The binder, an antibody Fv, covered a surface of strands and loops on a DUF3630 family protein from Burkholderiaceae, where aromatic and aliphatic side chains lay among charged ones. All structures and effects on binding described here came from computational prediction, not laboratory measurement.

Target sequence: MNRDYLFYLKPPKAGPYSLDDLGDAPAPIGSCEDIKQNLASFFPAISWCESRHVPGAWFGTGPSEFQFTSEPDGQVLSFMASQIEARQVRRLVRELNLIALEVQHDVVFA

Starting design: VH: QVQLVQSGAEVKKPGASVKVSCKAFGYTFTNYAIHWVRQAPGQGLEWVGWIKPDNGDTNYAQKFQGRVTMTRDTSISTAYMELSRLRSDDTAVYYCARKNEDQPFYGIWGQGTMVTVSS VL: DIQMTQSPSSVSASVGDRVTIACRASESVFRLLNWYQQRPGKAPQLLIYARSNLKSGVPSRFSGSGSGTDFTLTINSLQPEDFATYYCQQIWDLPFTFGGGTKLEIK

Folding the sequences together gives this model.
């Protein structure tokens, strides 16, 4: 079964973590450029395409796939990843200070 | 608890204008774009456009450019769609919609507003 | 505009059957494709987003697959409540166009 993950910045508290800790307005992970640079550290040769008419909407193609749309101020609150292994998800969570939701089964990686 | 409630059905003559309202409940109205989608009787869904309530920015499908105006009143958490120079083929149910809070795609729809254009 | 072509336009099936519905985009939309279910007189309801992700509460007999330009919705073991019209929608680029719909009727 294909698995997709939503990533958010980890809440500034001691664990354990849940999606309820994100509240109504998650903190930004970083800028569009920050997201692209950070993902390039973990995944080879991501080819980024911006939507022609949706400003700040990006799709990254490679062995894994990434999608986000930035806020008007250029900050990204969350991004989605697919074709990604659980091991890679755990690395992102740990090294980029993120929390991840496996979308179809509501499994949280923190 | 999150819902969109639309204004009631309208009957208009060709050449007139109609303004449909969409009132948001249970969330911060300015955080999400409101999309408008219509459906002619017995036909499929057609995207009309969207408005960003925080700044009023809009994007309209080219088919409606020049005839549609989307506005909002943030003090009452309400979006509006006005369609002018109505024709009989504008007869449709008009929906407003918003993305789901826990999923990045549209899961929240208004109940629809029937607009009938007839002489 | 990205055109979405849906087939078949209608299908008759019995409770318990397996049904597939196809959706084709005129250019790549990657995996940014939603499926909606619409019952008569009701607003559309999101079923699947981003090709294969079930909305919370949607039964596992629904599944989506494909990518790029070719997508399918599959319903395994049809139930009486599944008889409705189904629409695909691309959400990659404006305008966010819909397919023409597939009406699923009880045989």
């Amino acid at each position: 079964m294909n698995r997709d993950y939503l990533f958010y910045l980890k809440p500034p508290k001691a664990g354990p973590y849940s999606l309820d800790d994100l509240g109504d307005a998650p903190a930004p992970i970083g800028s569009c450029e920050d997201i692209k640079q950070n993902l390039a550290s973990f995944f080879p040769a991501i080819s980024w395409c911006e939507s022609r008419h949706v400003p700040g909407a990006w799709f990254g193609t490679g062995p894994s796939e990434f999608q986000f749309t930035s806020e008007p101020d250029g900050q990204v609150l969350s991004f989605m990843a697919s074709q990604i292994e659980a091991r890679q998800v755990r690395r992102l969570v740990r090294e980029l200070n993120l929390i991840a939701l496996e979308v179809q089964h509501d499994v949280v990686f923190a | 608890q999150v819902q969109l409630v639309q204004s009631g059905a309208e009957v208009k003559k060709p050449g007139a204008s109609v303004k449909v309202s969409c009132k948001a409940f249970g969330y911060t109205f300015t955080n999400y774009a409101i999309h408008w989608v219509r459906q002619a009787p017995g036909q499929g869904l057609e995207w009309v456009g969207w408005i960003k309530p925080d700044n009023g920015d809009t994007n309209y499908a080219q088919k409606f450019q020049g005839r549609v105006t989307m506005t909002r009143d943030t003090s009452i958490s309400t979006a509006y769609m006005e369609l002018s120079r109505l024709r009989s083929d504008d007869t449709a149910v008009y929906y407003c919609a918003r993305k789901n809070e826990d999923q990045p795609f549209y899961g929240i729809w208004g109940q629809g507003t029937m607009v009938t254009v007839s002489s | 505009d990205i055109q979405m072509t849906q087939s078949p336009s209608s299908v008759s099936a019995s409770v318990g059957d397996r049904v597939t519905i196809a959706c084709r985009a005129s250019e790549s939309v990657f995996r940014l494709l939603n499926w909606y279910q619409q019952r008569p007189g009701k607003a559309p309801q999101l079923l699947i987003y981003a090709r294969s992700n079930l909305k919370s509460g949607v039964p596992s007999r629904f599944s989506g697959s494909g990518s790029g330009t070719d997508f399918t919705l599959t319903i395994n073991s049809l139930q009486p409540e599944d008889f409705a019209t189904y629409y695909c929608q691309q959400i990659w680029d404006l305008p966010f166009t819909f397919g023409g719909g597939t009406k699923l009727e009880i045989k």

Binder residues are marked HC (heavy chain) or LC (light chain) and numbered sequentially along each chain.

## Design 1: LC position 30

Changing LC Phe30 to Arg in the starting design was predicted to impair binding severely. This CDR-L1 ring had rested against target Cys49 and Phe59, and the variant could not be placed reliably. A charged side chain probably suited that nonpolar patch poorly.

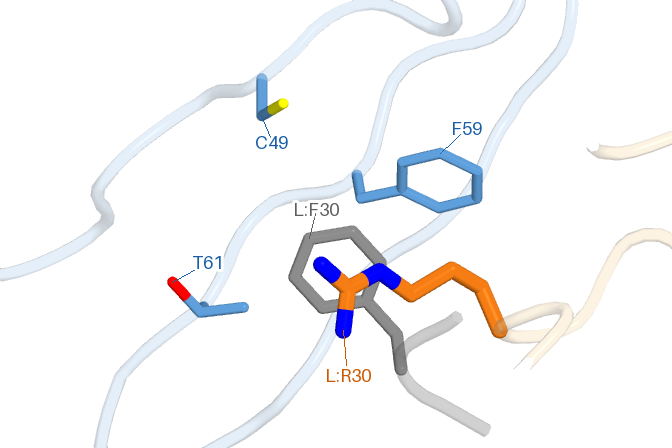
LC Phe30 to Arg near target Cys49, Phe59 and Thr61, with the old side chain gray, the new one orange and target residues blue. These views use one predicted model apiece and draw its polar contacts as dashes; the description keeps to bonds found in a majority of the models.

## Design 2: LC position 92

With LC Trp92 to Ser, the modelled interaction became much weaker. The CDR-L3 tryptophan had covered target Cys49, Glu50, Ser51, Trp58 and Phe59, its backbone hydrogen-bonding to Ser51. No dependable binding mode remained, plausibly because serine was too small to fill that surface.

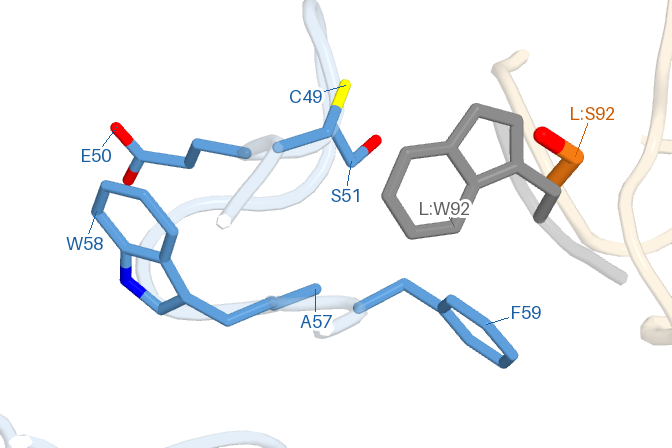
LC Trp92 to Ser, overlaid on the earlier pose, near target Cys49, Trp58 and Phe59.

## Design 3: HC position 101

HC Glu101 to Arg was predicted to improve binding greatly and was carried forward. The CDR-H3 glutamate had lacked a stable contact, whereas arginine hydrogen-bonded to the backbone of target Asp24. Hydrogen bonds also appeared between HC Asp102 and target Tyr8, and between the LC Leu54 backbone and target Gln104. A long, positive donor probably suited this acidic neighbourhood better than a carboxylate.

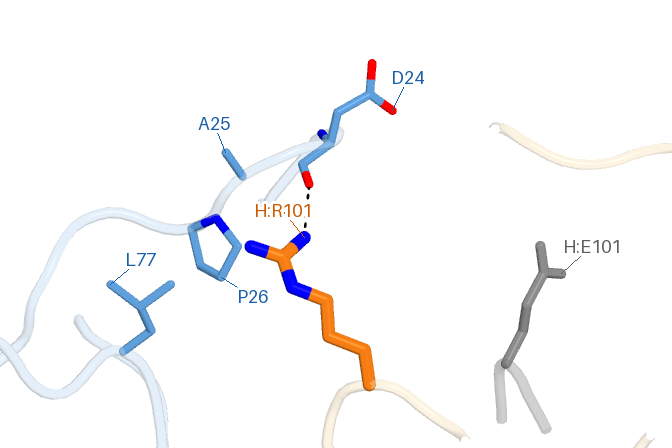
HC Glu101 to Arg near target Asp24, Pro26 and Leu77, with the old binder overlaid on the new pose.

## Design 4: LC position 27

The predicted effect of LC Glu27 to Lys, relative to the best design so far, was strongly negative. The CDR-L1 glutamate had formed a salt bridge with target Arg52. Repulsion between two positive charges may explain why the variant's placement became uncertain.

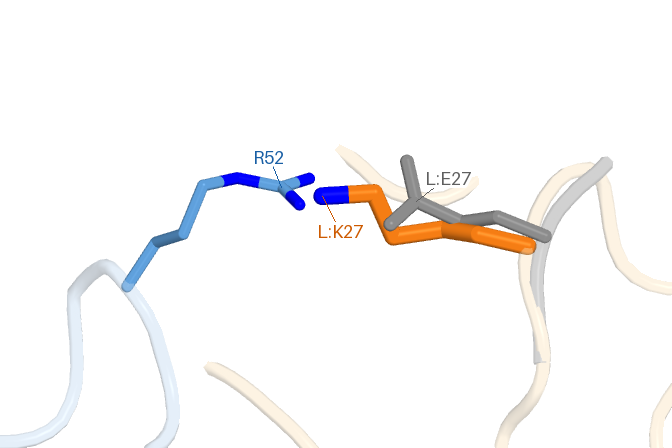
LC Glu27 to Lys, overlaid on the earlier pose, beside target Arg52.

## Design 5: LC position 53

LC Asn53 to His made the modelled interaction much weaker. In CDR-L2, histidine kept the hydrogen bond to target Asp4 and added contacts with target Met80 and Val103. However, LC Arg31 lost its salt bridge to target Asp4, and HC Arg101 its bond to target Asp24. The ring may have disturbed the surrounding fit, despite new hydrogen bonds elsewhere.

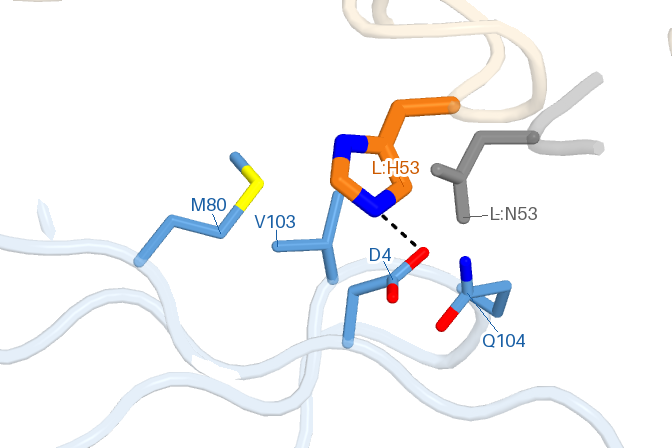
LC Asn53 to His among target Asp4, Met80, Val103 and Gln104.

## Design 6: HC position 102

HC Asp102 to Ser was predicted to be tolerated, with essentially no change, and was not retained. Serine gave up packing against target Tyr8 but kept the hydrogen bond, and its backbone bonded to target Ser78. The negative charge therefore seemed dispensable.

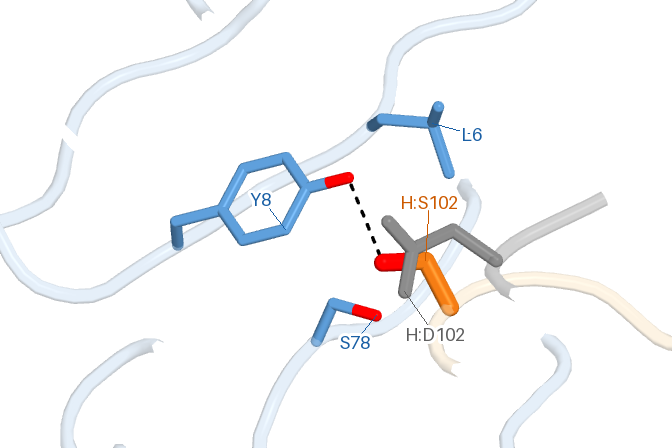
HC Asp102 to Ser near target Leu6, Tyr8 and Ser78.

## Design 7: LC positions 30 and 94

Together, LC Phe30 to Leu and LC Leu94 to Pro were predicted to be highly damaging. The phenylalanine had contacted target Cys49, Phe59 and Thr61, and the CDR-L3 leucine target His53 and Val54. No reliable complex emerged; the lost ring, proline's backbone constraint or both could have been responsible.

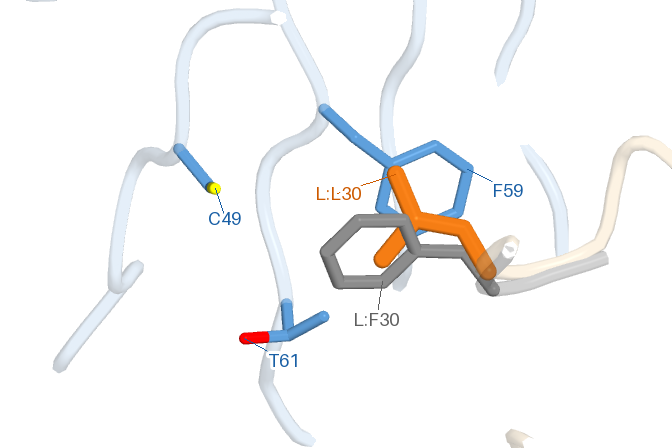
LC Phe30 to Leu, overlaid on the earlier pose, near target Cys49, Phe59 and Thr61.

## Design 8: LC position 93

LC Asp93 to Ser had a strongly negative predicted effect. The CDR-L3 aspartate had hydrogen-bonded to target Ser51 and to both the side chain and backbone of target His53. The variant's position was uncertain, suggesting that a short hydroxyl could not sustain the carboxylate's network.

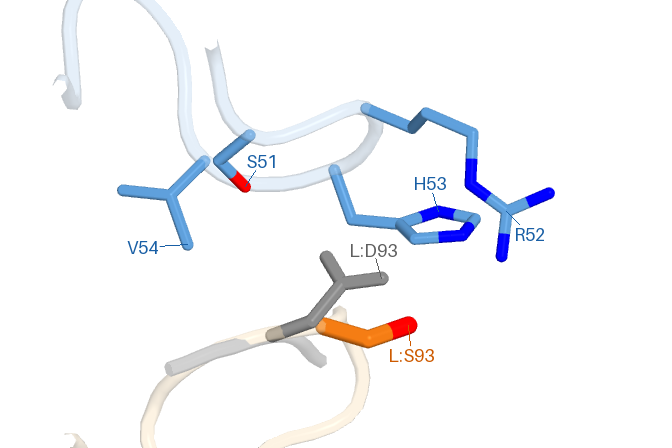
LC Asp93 to Ser beside target Ser51, Arg52, His53 and Val54.

## Design 9: LC positions 51 and 93

Combining LC Arg51 to Asp with LC Asp93 to Asn was predicted to impair binding severely. The CDR-L2 arginine had only grazed target Asn2, while the aspartate had held the loop around target His53. Neutralising the aspartate was a plausible cause, but the variant could not be positioned reliably and neither substitution was isolated.

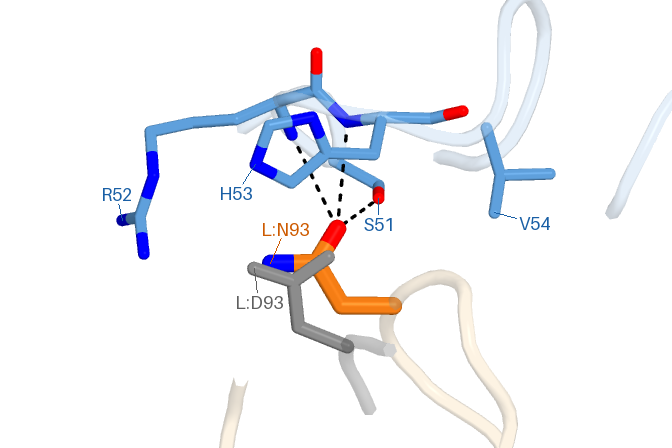
LC Asp93 to Asn near target Ser51, Arg52 and His53.

## Design 10: LC position 31

With LC Arg31 to Lys, the modelled interaction became stronger, giving a new best design so far. This CDR-L1 lysine preserved the salt bridge to target Asp4 and the contacts with target Phe59 and Ser82, while LC Arg51 took over the bridge to target Glu65. The slimmer cation may have allowed a better arrangement of charges.

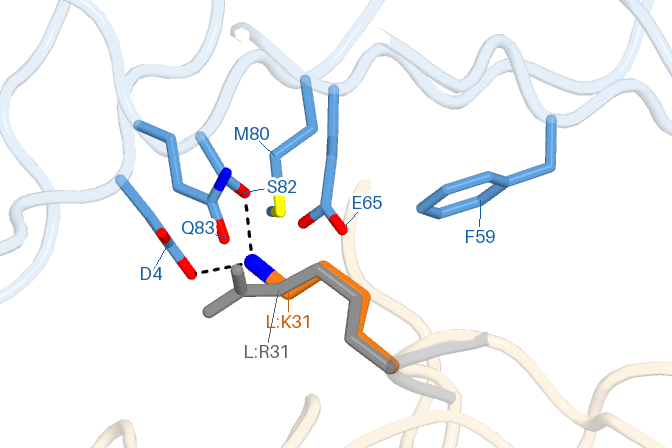
LC Arg31 to Lys among target Asp4, Phe59, Glu65 and Ser82.

## Design 11: HC position 103 and LC position 93

HC Gln103 to Phe with LC Asp93 to Trp was predicted to be very damaging. The CDR-H3 glutamine had lain against target Leu6 and Met80, and the aspartate had paired with target Arg52 alongside its hydrogen bonds. No trustworthy placement resulted. A bulky indole probably could not replace those polar contacts, though the phenylalanine may also have contributed.

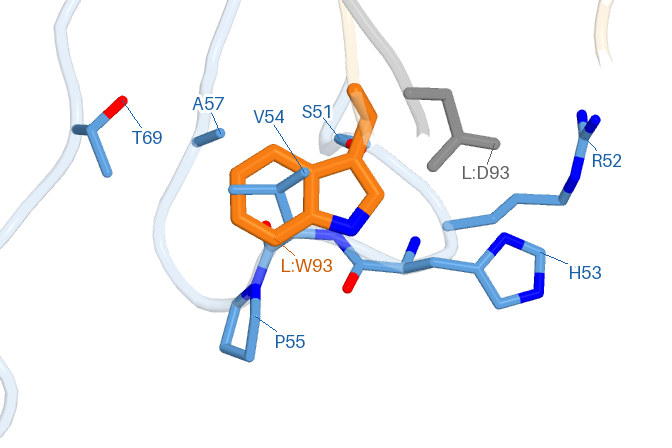
LC Asp93 to Trp, overlaid on the earlier pose, near target Ser51, Arg52 and His53.

## Design 12: LC positions 49 and 54

LC Tyr49 to Ile plus LC Leu54 to Asn greatly weakened the modelled interaction. The first, in the framework, removed a marginal contact with target Val103; at the second, in CDR-L2, the backbone bond to target Gln104 disappeared. HC Asp102 also lost target Tyr8, suggesting a wider disturbance.

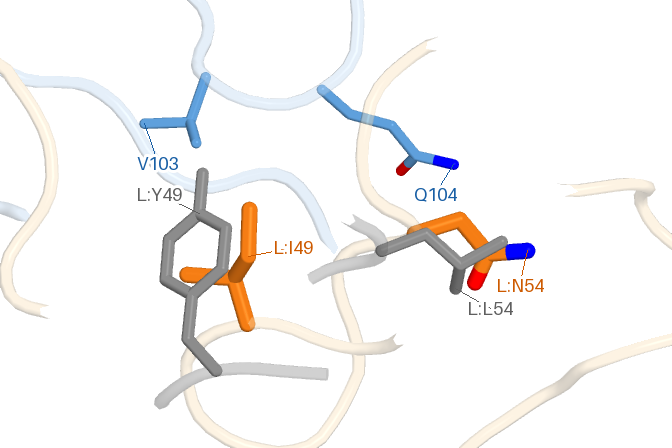
LC Tyr49 to Ile and LC Leu54 to Asn near target Val103 and Gln104.

## Design 13: HC positions 101 and 102

For HC Arg101 to Val with HC Asp102 to Leu, the predicted effect was strongly negative. Valine made no persistent contact to replace the bond to target Asp24. Leucine still engaged target Tyr8 and reached target Leu22, but lost target Leu6 and Ser78. Removing the arginine plausibly mattered, although its share was unresolved.

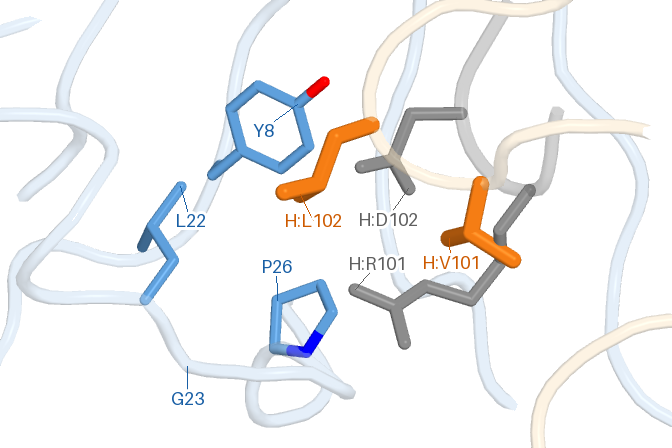
HC Arg101 to Val and HC Asp102 to Leu near target Tyr8, Leu22 and Pro26, with the old binder overlaid on the new pose.

## Design 14: LC positions 53 and 93

Pairing LC Asn53 to Ile with LC Asp93 to Asn was predicted to impair binding greatly. The original residues had provided a hydrogen bond to target Asp4 and a salt bridge to target Arg52, respectively. Neither new side chain could reproduce its predecessor's role, perhaps explaining the uncertain placement.

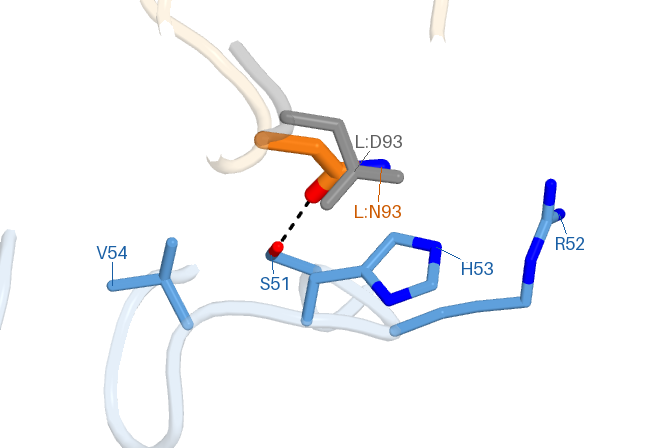
LC Asp93 to Asn beside target Ser51, Arg52, His53 and Val54.

## Design 15: LC position 53

After LC Asn53 to Thr, the modelled interaction was weaker. Threonine still hydrogen-bonded to target Asp4, but its packing moved from target Asp4 and Gln104 to Val103, and LC Leu54 lost its bond to target Gln104. As with histidine, the hydrogen bond alone seemed insufficient without asparagine's shape.

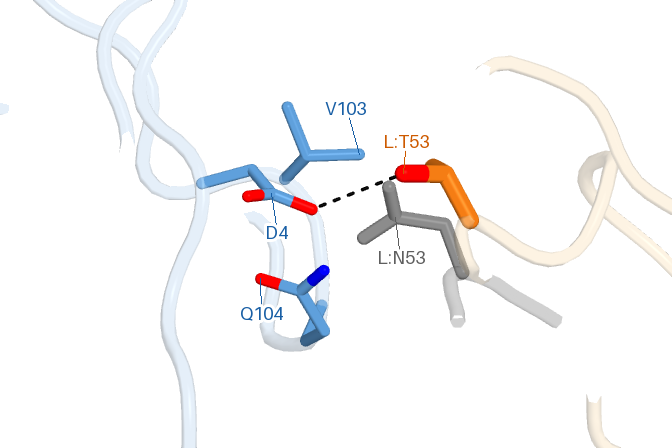
LC Asn53 to Thr near target Asp4, Val103 and Gln104.

## Design 16: HC position 102 and LC position 32

HC Asp102 to Ala and LC Leu32 to Phe were jointly predicted to be advantageous, and both were retained. Alanine touched target Pro26 instead of Leu6, Tyr8 and Ser78, while the CDR-L1 phenylalanine, like leucine, lay against target Gln67. The binder shifted: HC Arg101 left target Asp24 to form a salt bridge with target Glu71 and touch target Leu77, and LC Lys31 lost its bridge to target Asp4. The new seating may explain the gain, which could not be assigned to either substitution alone.

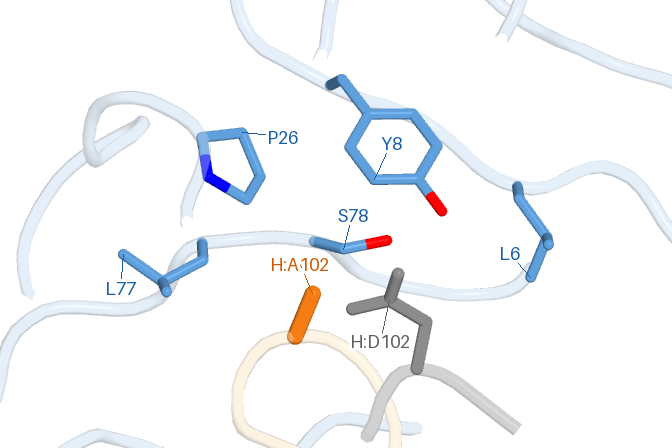
HC Asp102 to Ala near target Leu6, Tyr8, Pro26 and Ser78.

## Design 17: HC position 98

HC Arg98 to Lys left predicted binding about the same and was not adopted. At the base of CDR-H3, a glancing contact with target Asp24 became a salt bridge. The contacts did not explain why this brought no benefit.

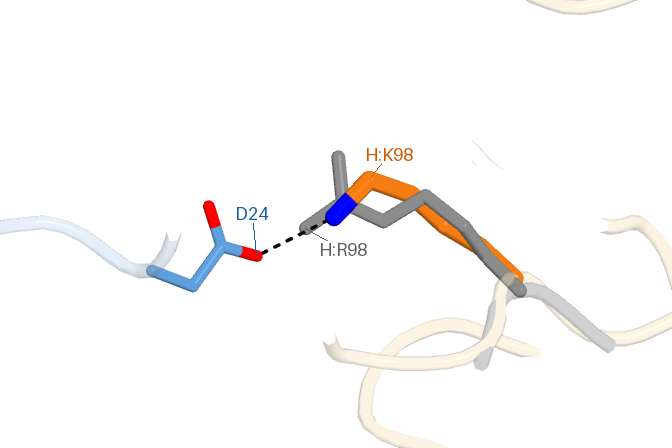
HC Arg98 to Lys beside target Asp24.

## The overall best and the target's preferences

Design 16 was the overall best, with much stronger predicted binding than the start and a confidently modelled interface. It carried HC Glu101 to Arg, HC Asp102 to Ala, LC Arg31 to Lys and LC Leu32 to Phe.

Final design: VH: QVQLVQSGAEVKKPGASVKVSCKAFGYTFTNYAIHWVRQAPGQGLEWVGWIKPDNGDTNYAQKFQGRVTMTRDTSISTAYMELSRLRSDDTAVYYCARKNRAQPFYGIWGQGTMVTVSS VL: DIQMTQSPSSVSASVGDRVTIACRASESVFKFLNWYQQRPGKAPQLLIYARSNLKSGVPSRFSGSGSGTDFTLTINSLQPEDFATYYCQQIWDLPFTFGGGTKLEIK

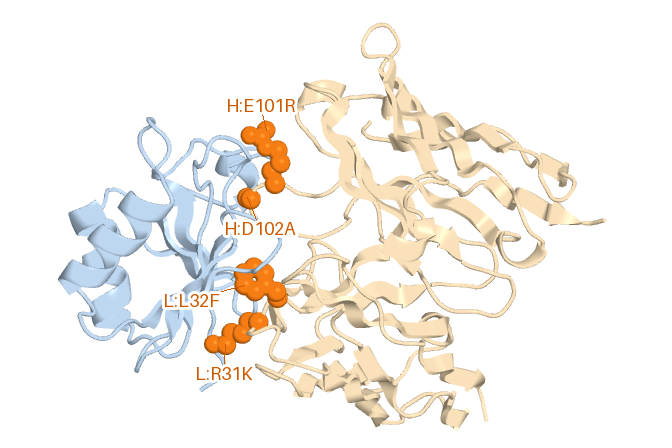
The final complex, with the target pale blue, the binder pale orange and side chains differing from the start as orange spheres.

The predictions favored an interface carried largely by the light chain: aromatic LC Phe30 and Trp92 over target Cys49 and Phe59, and acidic LC Glu27 and Asp93 at the loop containing target Arg52. Near acidic target residues, they preferred arginine to glutamate at HC position 101 and lysine to arginine at LC position 31. Asparagine fared best at LC position 53. HC position 102 did not appear to need a charge, and alanine there was favored in combination with LC Phe32.

The predictions argued against shrinking or charging the two aromatic anchors, reversing the charge of LC Glu27, or removing the carboxylate of LC Asp93. Added contacts alone, as with LC His53 or HC Lys98, did not ensure a stronger modelled interaction.